A histidine is the signature residue of this site. The target is a bacterial Hpt domain-containing protein, and Hpt domains use a conserved histidine to relay phosphoryl groups in signalling. The binder is an antibody Fv with a heavy chain (HC) and a light chain (LC). All structures and binding outcomes here are computational estimates, and none has been measured.

Target sequence: MENPIASSIQHVNRARLDEIGMGDPAFTAEIIEIMLEDGATRVKNIRAACNSGFFEEAGKLAHSLKGAALNVGASELANLCAVIDETVRKRGLPCPDELVGSIEKEFTIVADELNKIKCELSA

Starting design: VH: EVQLVESGGGVVQPGGSLRLSCAASGFTFSKSIMHWVRQAPGKGLEWVSVINSGGSIKYYADSVKGRFSISRDDSKNSLYLQMNSLRTEDTALYYCAKDQKRADRRTFTIIRNLDVWGQGTTVTVSS VL: QSVLTQPPSASGTPGQRVTISCSGSSSNIGDEYINWYQQLPGTAPKLLIYSNNKRPSGVPDRFSGSKSGTSASLAISGLQSEDEADYYCAAFDVGPFLVFGGGTKLTVL

The predicted pose of the binder on its target:
Amino acid sequence: MENPIASSIQHVNRARLDEIGMGDPAFTAEIIEIMLEDGATRVKNIRAACNSGFFEEAGKLAHSLKGAALNVGASELANLCAVIDETVRKRGLPCPDELVGSIEKEFTIVADELNKIKCELSA
Amino acid sequence: EVQLVESGGGVVQPGGSLRLSCAASGFTFSKSIMHWVRQAPGKGLEWVSVINSGGSIKYYADSVKGRFSISRDDSKNSLYLQMNSLRTEDTALYYCAKDQKRADRRTFTIIRNLDVWGQGTTVTVSS
Amino acid sequence: QSVLTQPPSASGTPGQRVTISCSGSSSNIGDEYINWYQQLPGTAPKLLIYSNNKRPSGVPDRFSGSKSGTSASLAISGLQSEDEADYYCAAFDVGPFLVFGGGTKLTVL
């Protein structure tokens, strides 16, 4: 039963996530698990690389996280990752601290939504 | 050994119907994602349709949408393709294929490919 | 729908290295993963390379794949007469839709 009154700010496109998981709850949960655990590590490593001036590495990490974000239907996070990658690898510019902060904030929102979806798939 | 065997091909006039079958063995068919792929004489491979485990999700190439119907019977380890309103451009060798579906944590990727194919069954649509 | 473009033919002599290209679009797909299928004359296709550069068990290491951006390449080193076949790149396009390249006929001279 759907709850049409529930307010939602959806940073994870549930229909897209279900499409990628091919309607298989176990496979969808596996996709979510990978994003929650390995995505968190990538976000931390992007911050560390940017702080240390390793901008090309930060761009490669952001490119990887962009792919993972698309696999869970997190298009806002994917767009932020693309901007970091373009800035550092294509334009040769330093990581903007504000943009890395935006990635950290967006990942937190995405992770919260993914945890809720994972719990629903387990119920 | 994983095996897929197609059957049900034949010669039919335009507007006709055929039902293709694919018998599966050597893997847990009920948990698989299955595809149909066709190859017209002297031409390349063309994806036709996919069905998920359980059969609740089905997709079709635009060229066959509305005319073809994919289905499965897990109790018989069998995949089907019902082909209606056949056209001459549907003439092809029809393969069934198994999707290798898994996530790879090391590369942060979703692995999708057709790892097992049948030998195909020929459909000829001619007047 | 994305199009994967391959040259229609390629050729080489035994022992040489041959490459087959595959060009696609990533504007709507993101990190597209390219698979390669080998189709020997009169046989069903066989998975040759998956996830851009990985080989299934039983595929010799003289077959290799690579990808850069929206372009991919299959390389065959130490070319042998039994490598004469059609080769197809493939990728998923927008969710569950599978797209094949047009195929490349490899002739071993």

Residues are numbered sequentially along each chain, not by an antibody scheme. Binder residues carry HC or LC, and those without a chain label belong to the target. Each mutant is built on and compared with the working design, the best so far. At first this is the starting design, which the model cannot place on the target with confidence.

## Mutant 1

Are HC Arg105Ala, HC Arg112Tyr and LC Asp31Ser together a predicted gain, a loss or neutral for binding?

Result: A predicted loss. The swaps remove two positive charges from CDR-H3 and a negative one from CDR-L1. Neither design has a reliable pose, so contacts cannot explain the drop. The working design stays.

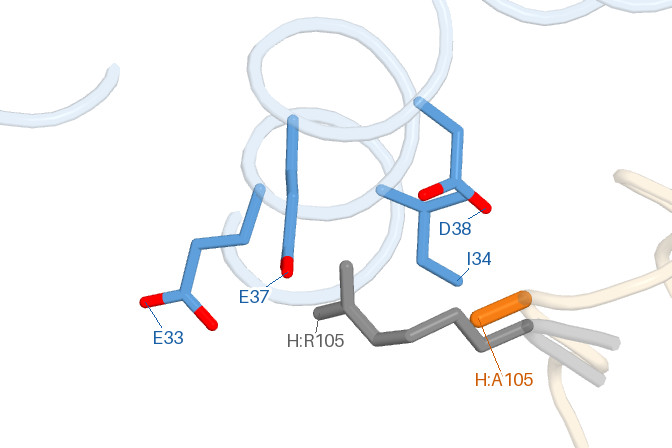
HC Arg105Ala is shown with target Glu33, Ile34, Glu37 and Asp38, with the old side chain gray, the new one orange and target residues blue. Throughout, dashed lines are the polar contacts of just the one model drawn; the description keeps to bonds found in a majority of the models.

## Mutant 2

Does predicted binding rise after HC Arg105Lys?

Result: No, it stays about flat. Lysine preserves the positive charge at this CDR-H3 position, but the pose remains uncertain, so we learn little about what the position needs. Arginine stays.

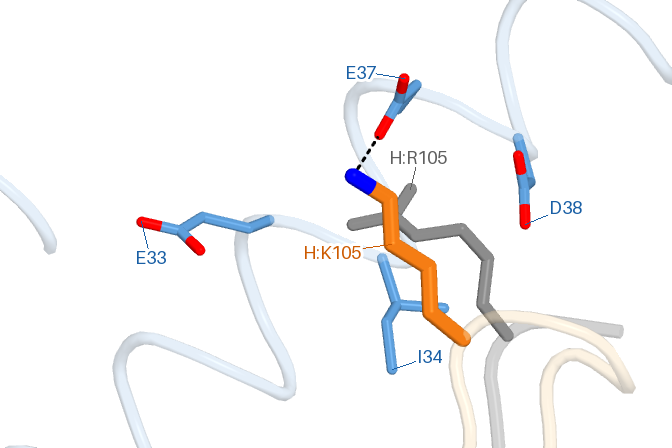
HC Arg105Lys is shown with target Glu33, Ile34, Glu37 and Asp38.

## Mutant 3

Would LC Asp31Asn and LC Pro96Asp strengthen the binder's modelled grip?

Result: No, they are predicted to weaken it. CDR-L1 loses a charge, while CDR-L3 trades a rigid proline for an acid. There are no trustworthy contacts to explain the result, and both swaps are dropped.

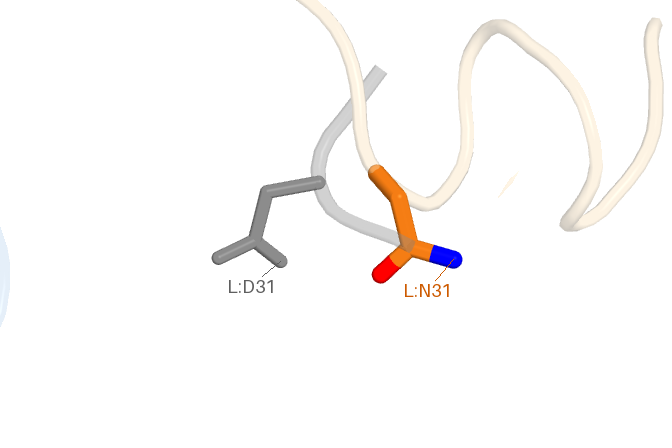
LC Asp31Asn is shown with the old binder laid onto the new pose and no target residue close enough to draw.

## Mutant 4

Suppose HC Lys101Trp, HC Arg105Tyr and HC Phe108Tyr are present. Is this a poorer binder in the prediction?

Result: Yes, it is predicted to be poorer. Large aromatic side chains replace two positive charges in CDR-H3, and the ring at HC 108 gains a hydroxyl. The pose is still unresolved, leaving the cause open, and the starting design stays.

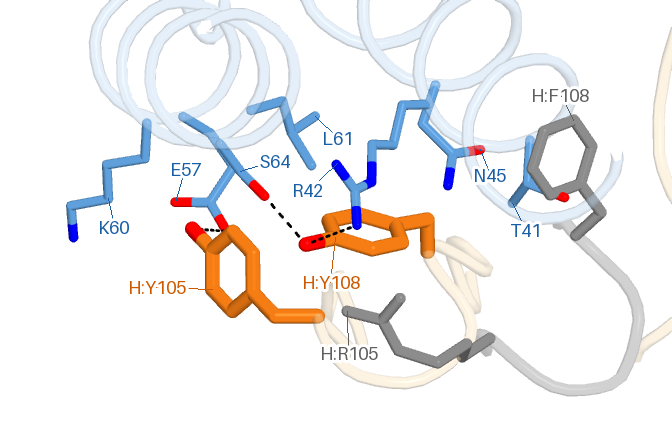
HC Phe108Tyr and HC Arg105Tyr are shown with target Thr41, Arg42, Leu61 and Ser64, with the old binder laid onto the new pose.

## Mutant 5

If we introduce HC Ser53Ile, HC Tyr59Thr, LC Val94Thr and LC Gly95Ser, what happens to binding?

Result: Predicted binding decreases. CDR-H2 changes shape and CDR-L3 becomes more polar, but no dependable pose links either change to the outcome. None is kept.

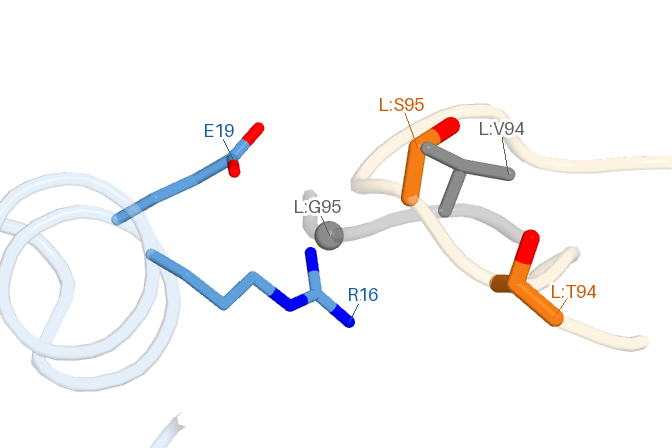
LC Val94Thr and LC Gly95Ser are shown with target Arg16 and Glu19.

## Mutant 6

How would you label LC Val94Asp for predicted binding: gain, loss or neutral?

Result: Roughly neutral in the prediction. An acid replaces a small hydrophobic side chain in CDR-L3, and the placement of the binder remains in doubt. The working design is unchanged.

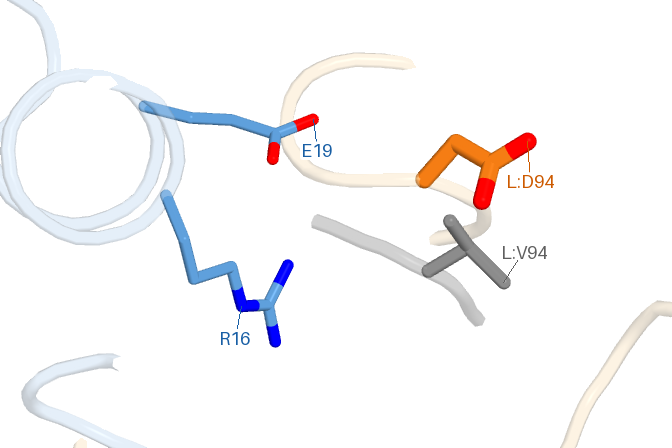
LC Val94Asp is shown with target Arg16 and Glu19.

## Mutant 7

Does computed binding rise after HC Phe108Met?

Result: Yes, it is predicted to rise sharply, and a confident pose appears. HC Met108, in CDR-H3, nestles against target Ile34, Asp38, Arg42 and Ala68, while its backbone hydrogen-bonds to Asn71.

Methionine is hydrophobic like phenylalanine, but slender and flexible. It probably bends into a space between the target's helices that suits a rigid ring less well. This mutant becomes the working design.

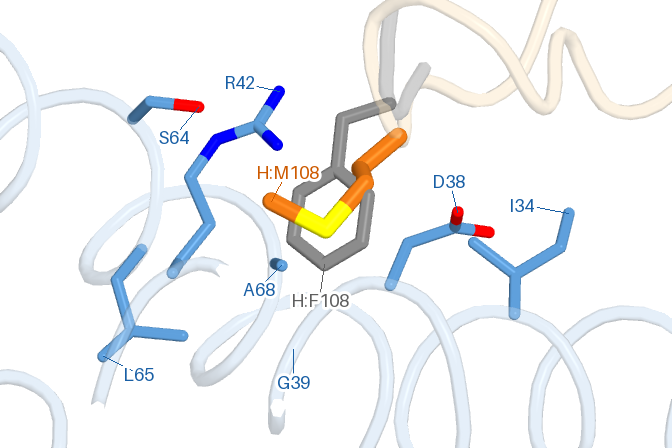
HC Phe108Met is shown with target Ile34, Asp38, Gly39, Arg42 and Ala68.

## Mutant 8

Would HC Ser53Asp, HC Ala103Ile and HC Met108Phe tighten the predicted grip?

Result: No, the predicted grip is far weaker and the pose becomes unreliable. In the working design, HC Ser53 grazes target Asp24, HC Ala103 rests on Glu30, and HC Met108 lies between the helices.

Restoring phenylalanine is the likeliest cause, since it undoes the swap that gave a clear pose. An added acid near Asp24 or a branched side chain at HC 103 could also contribute. All three swaps are discarded.

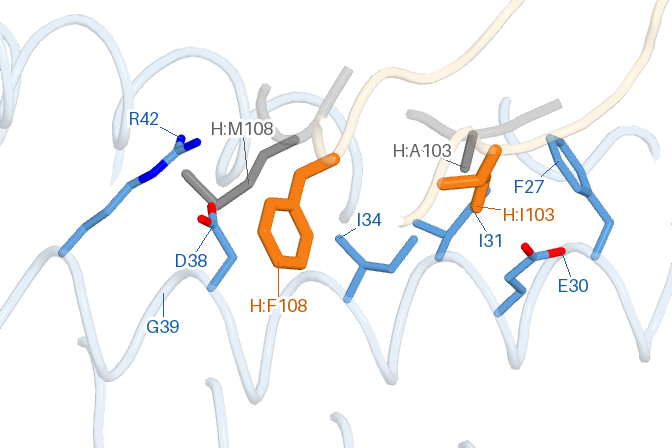
HC Met108Phe and HC Ala103Ile are shown with target Phe27, Glu30, Ile34, Asp38 and Arg42.

## Mutant 9

Suppose we make HC Lys101Arg and LC Phe97Ile. Is the binder expected to become poorer?

Result: No, it is predicted to be better. HC Lys101 forms a salt bridge with target Asp24 and leans on Phe27. Arginine keeps the Phe27 contact but gives up the bridge for a hydrogen bond to the Ile20 backbone. LC 97 makes no lasting target contact with either side chain.

Elsewhere, HC Ile110 meets Ile20 and LC Asp31 meets Leu70, although HC Arg112 approaches the like-charged Arg16 and HC Met108 loses its bond to Asn71. Arginine's reach may explain the gain, but the swaps are not separated here. Both enter the working design.

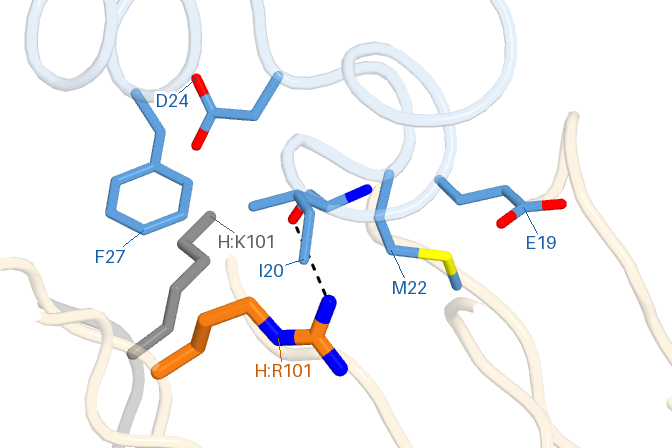
HC Lys101Arg is shown with target Glu19, Ile20, Met22, Asp24 and Phe27.

## Mutant 10

What happens to binding if we bring in HC Ala103Tyr, HC Arg105Phe and HC Thr109Asn?

Result: Predicted binding drops steeply, and the model no longer settles on a pose. In the working design, HC Arg105 lies across target Ile34 and forms salt bridges with Glu37 and Asp38. HC Ala103 touches Glu30, and HC Thr109 just brushes Asn71.

Phenylalanine cannot pair with the acids, and tyrosine may crowd the helix, though the blame cannot be divided. The working design stands.

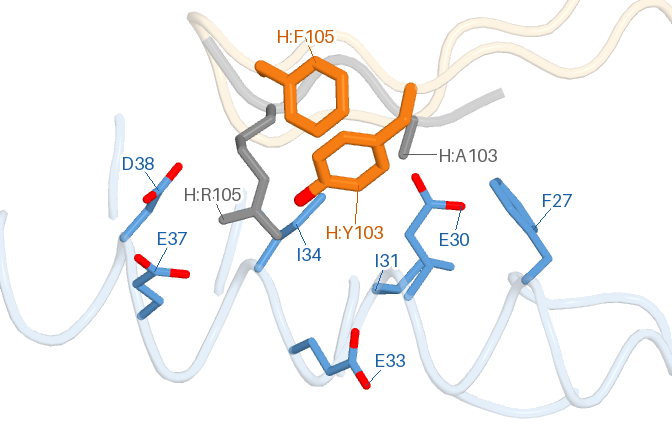
HC Arg105Phe and HC Ala103Tyr are shown with target Phe27, Glu30, Ile34, Glu37 and Asp38.

## Mutant 11

Do HC Ala103Leu and HC Met108His amount to a predicted gain, a loss or neither?

Result: A predicted loss, although the pose survives. Leucine extends the contact at HC 103 from target Glu30 to Phe27, Ile31 and Ile34. Histidine keeps Ile34 and Asp38, hydrogen-bonds to Asp38 and restores the backbone bond to Asn71, but loses methionine's contacts with Gly39, Arg42 and Ala68.

The neighbors shift too. HC Arg101 trades its Ile20 bond for one to the Gly21 backbone and a bridge to Asp24, HC Arg105 exchanges Asp38 for Glu30, and HC Ile110 leaves Ile20. The new polar bonds may not make up for poorer filling at HC 108. Neither swap is kept.

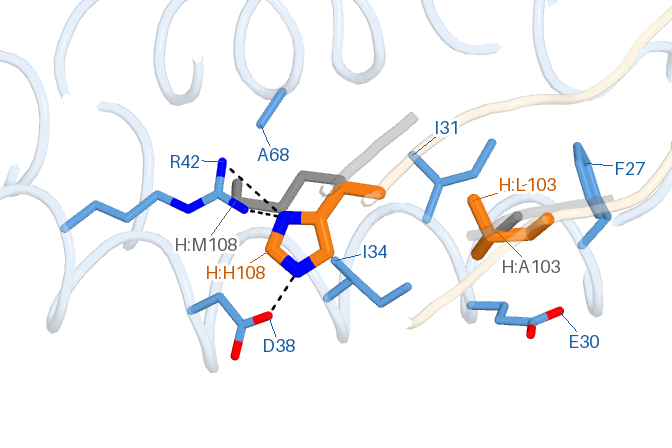
HC Met108His and HC Ala103Leu are shown with target Phe27, Glu30, Ile31, Ile34, Asp38, Arg42 and Ala68.

## Mutant 12

Does modelled binding rise after HC Arg105Leu?

Result: No, it is predicted to fall a long way, and confidence in the pose goes with it. Leucine could in principle cover target Ile34, but it cannot replace the salt bridges to Glu37 and Asp38.

This lone swap suggests that the acidic patch needs a positive partner. That fits the earlier losses in mutants with alanine, tyrosine or phenylalanine here, and the neutral result with lysine. HC Arg105 stays.

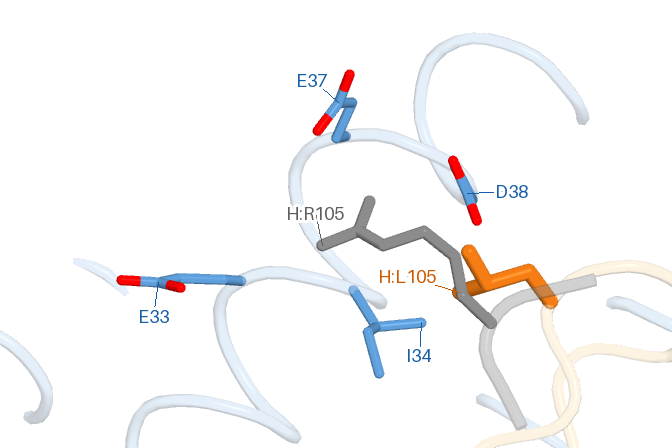
HC Arg105Leu is shown with target Glu33, Ile34, Glu37 and Asp38.

## Mutant 13

Would HC Asp99Leu, HC Gln100His, HC Ala103Pro and LC Glu32Leu strengthen the modelled hold on the target?

Result: Yes, they are predicted to strengthen it. Where HC Ala103 touches only target Glu30, proline also reaches Phe27 and Ile34. HC 99 and HC 100 have no persistent target contact before or after, and LC Leu32 gives up glutamate's salt bridge to Arg16.

HC Arg101 adds a bond to the Gly21 backbone and a bridge to Asp24, while HC Met108 reaches Met35. HC Arg112 is no longer close to Arg16, and HC Ile110 leaves Ile20 and Phe27. Proline may brace the loop in a useful shape, but the credit belongs to the group. All four swaps join the working design.

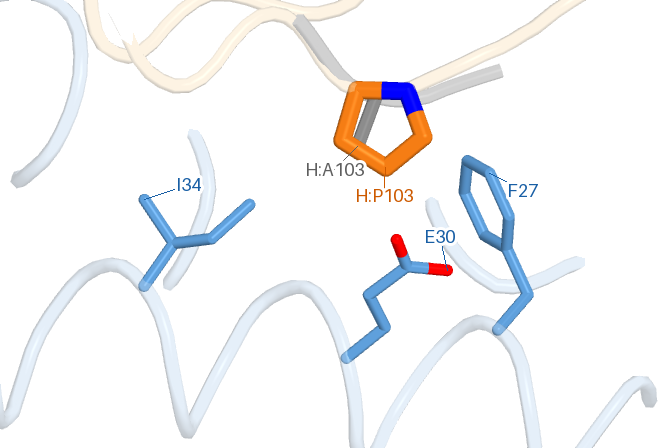
HC Ala103Pro is shown with target Phe27, Glu30 and Ile34.

## Mutant 14

Suppose HC Arg101Lys is introduced. Does that make a poorer binder in the model?

Result: Yes, it is predicted to be much poorer. Lysine keeps the salt bridge to target Asp24 and the contact with Phe27, but the hydrogen bonds to the Ile20 and Gly21 backbone vanish. New contacts of HC Ile110 with Phe27 and LC Pro96 with Glu19 do not compensate.

Charge alone therefore seems insufficient. Arginine's broad guanidinium group can donate hydrogen bonds in several directions, which probably lets it hold the backbone carbonyls and the acid together. It remains in the working design.

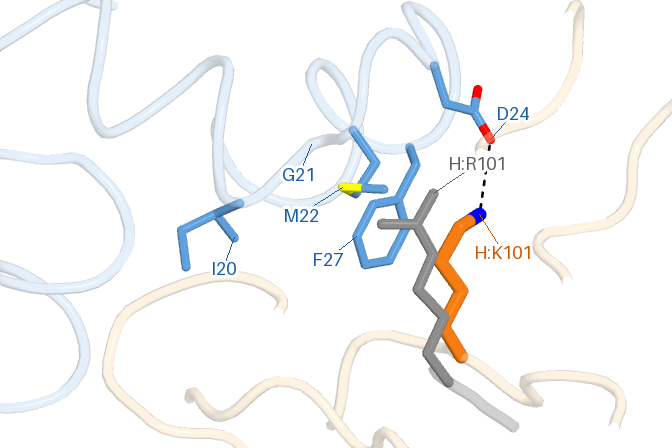
HC Arg101Lys is shown with target Ile20, Gly21, Met22, Asp24 and Phe27.

## Mutant 15

If we add HC Thr109Ser, LC Val94Asp and LC Pro96Tyr, what happens to binding?

Result: Predicted binding increases. LC Pro96 touches target Met22, whereas tyrosine covers both Met22 and Ile20 and hydrogen-bonds to the Ile20 backbone. LC Asp94 keeps valine's contact with Arg16 and adds a hydrogen bond to it through the binder's backbone. HC Ser109 loses threonine's faint touch on Asn71.

HC Pro103 also gains Ile31 and HC Ile110 regains Phe27, while HC Val50 leaves Met22. Tyrosine's ring and hydroxyl plausibly suit this mix of hydrophobic side chains and exposed backbone, but its effect is not isolated. LC Val94Asp was neutral alone in a design with no clear pose, which says little about its role here. All three swaps are kept.

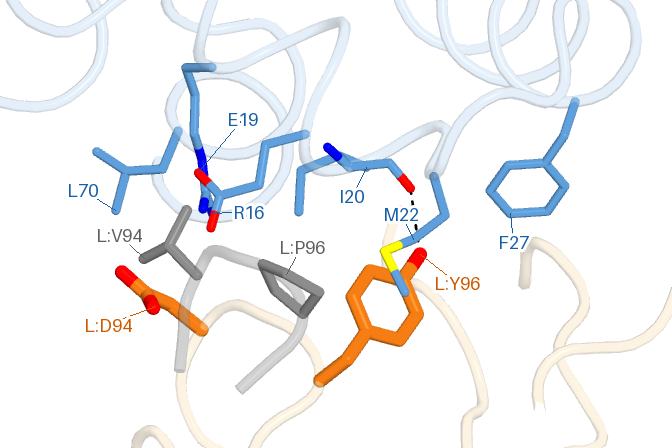
LC Pro96Tyr and LC Val94Asp are shown with target Arg16, Glu19, Ile20, Met22 and Phe27.

## What the predictions favor

Mutant 15 is the best design overall, with a confident modelled interface and far better predicted binding than the start. It carries Asp99Leu, Gln100His, Lys101Arg, Ala103Pro, Phe108Met and Thr109Ser in the HC, and Glu32Leu, Val94Asp, Pro96Tyr and Phe97Ile in the LC.

Final design: VH: EVQLVESGGGVVQPGGSLRLSCAASGFTFSKSIMHWVRQAPGKGLEWVSVINSGGSIKYYADSVKGRFSISRDDSKNSLYLQMNSLRTEDTALYYCAKLHRRPDRRTMSIIRNLDVWGQGTTVTVSS VL: QSVLTQPPSASGTPGQRVTISCSGSSSNIGDLYINWYQQLPGTAPKLLIYSNNKRPSGVPDRFSGSKSGTSASLAISGLQSEDEADYYCAAFDDGYILVFGGGTKLTVL

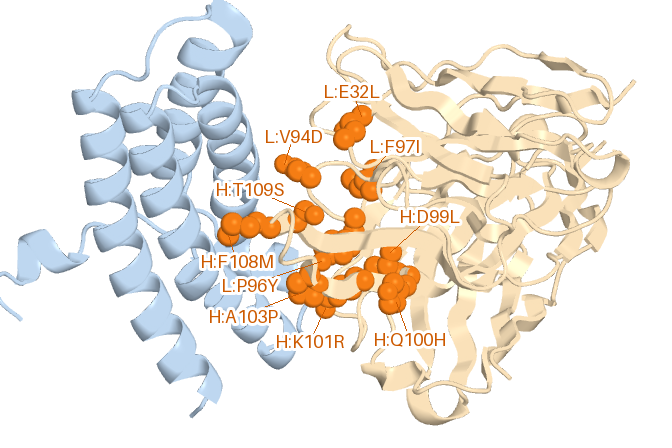
The final complex is shown with the target pale blue, the binder pale orange and the side chains that differ from the start as orange spheres.

The predictions favor an interface led by CDR-H3, with three positions supported by single swaps. HC 108 wants a flexible, hydrophobic methionine among target Ile34, Met35, Asp38, Gly39, Arg42 and Ala68. HC 105 wants a long, positive side chain for Glu37 and Asp38. HC 101 wants arginine, to engage Asp24 and the backbone of Ile20 and Gly21.

The supporting contacts are less firmly tested. HC Pro103 and HC Ile110 cover the hydrophobic patch at Phe27 and Ile31, and the backbone of HC Arg106 bonds to Arg42. HC Ile33, HC Asn52, HC Ile57 and LC Tyr96 surround Met22, while LC Asp94 meets Arg16.

The predictions argue against rings at HC 108, uncharged side chains at HC 105 and lysine at HC 101, even though it preserves the charge.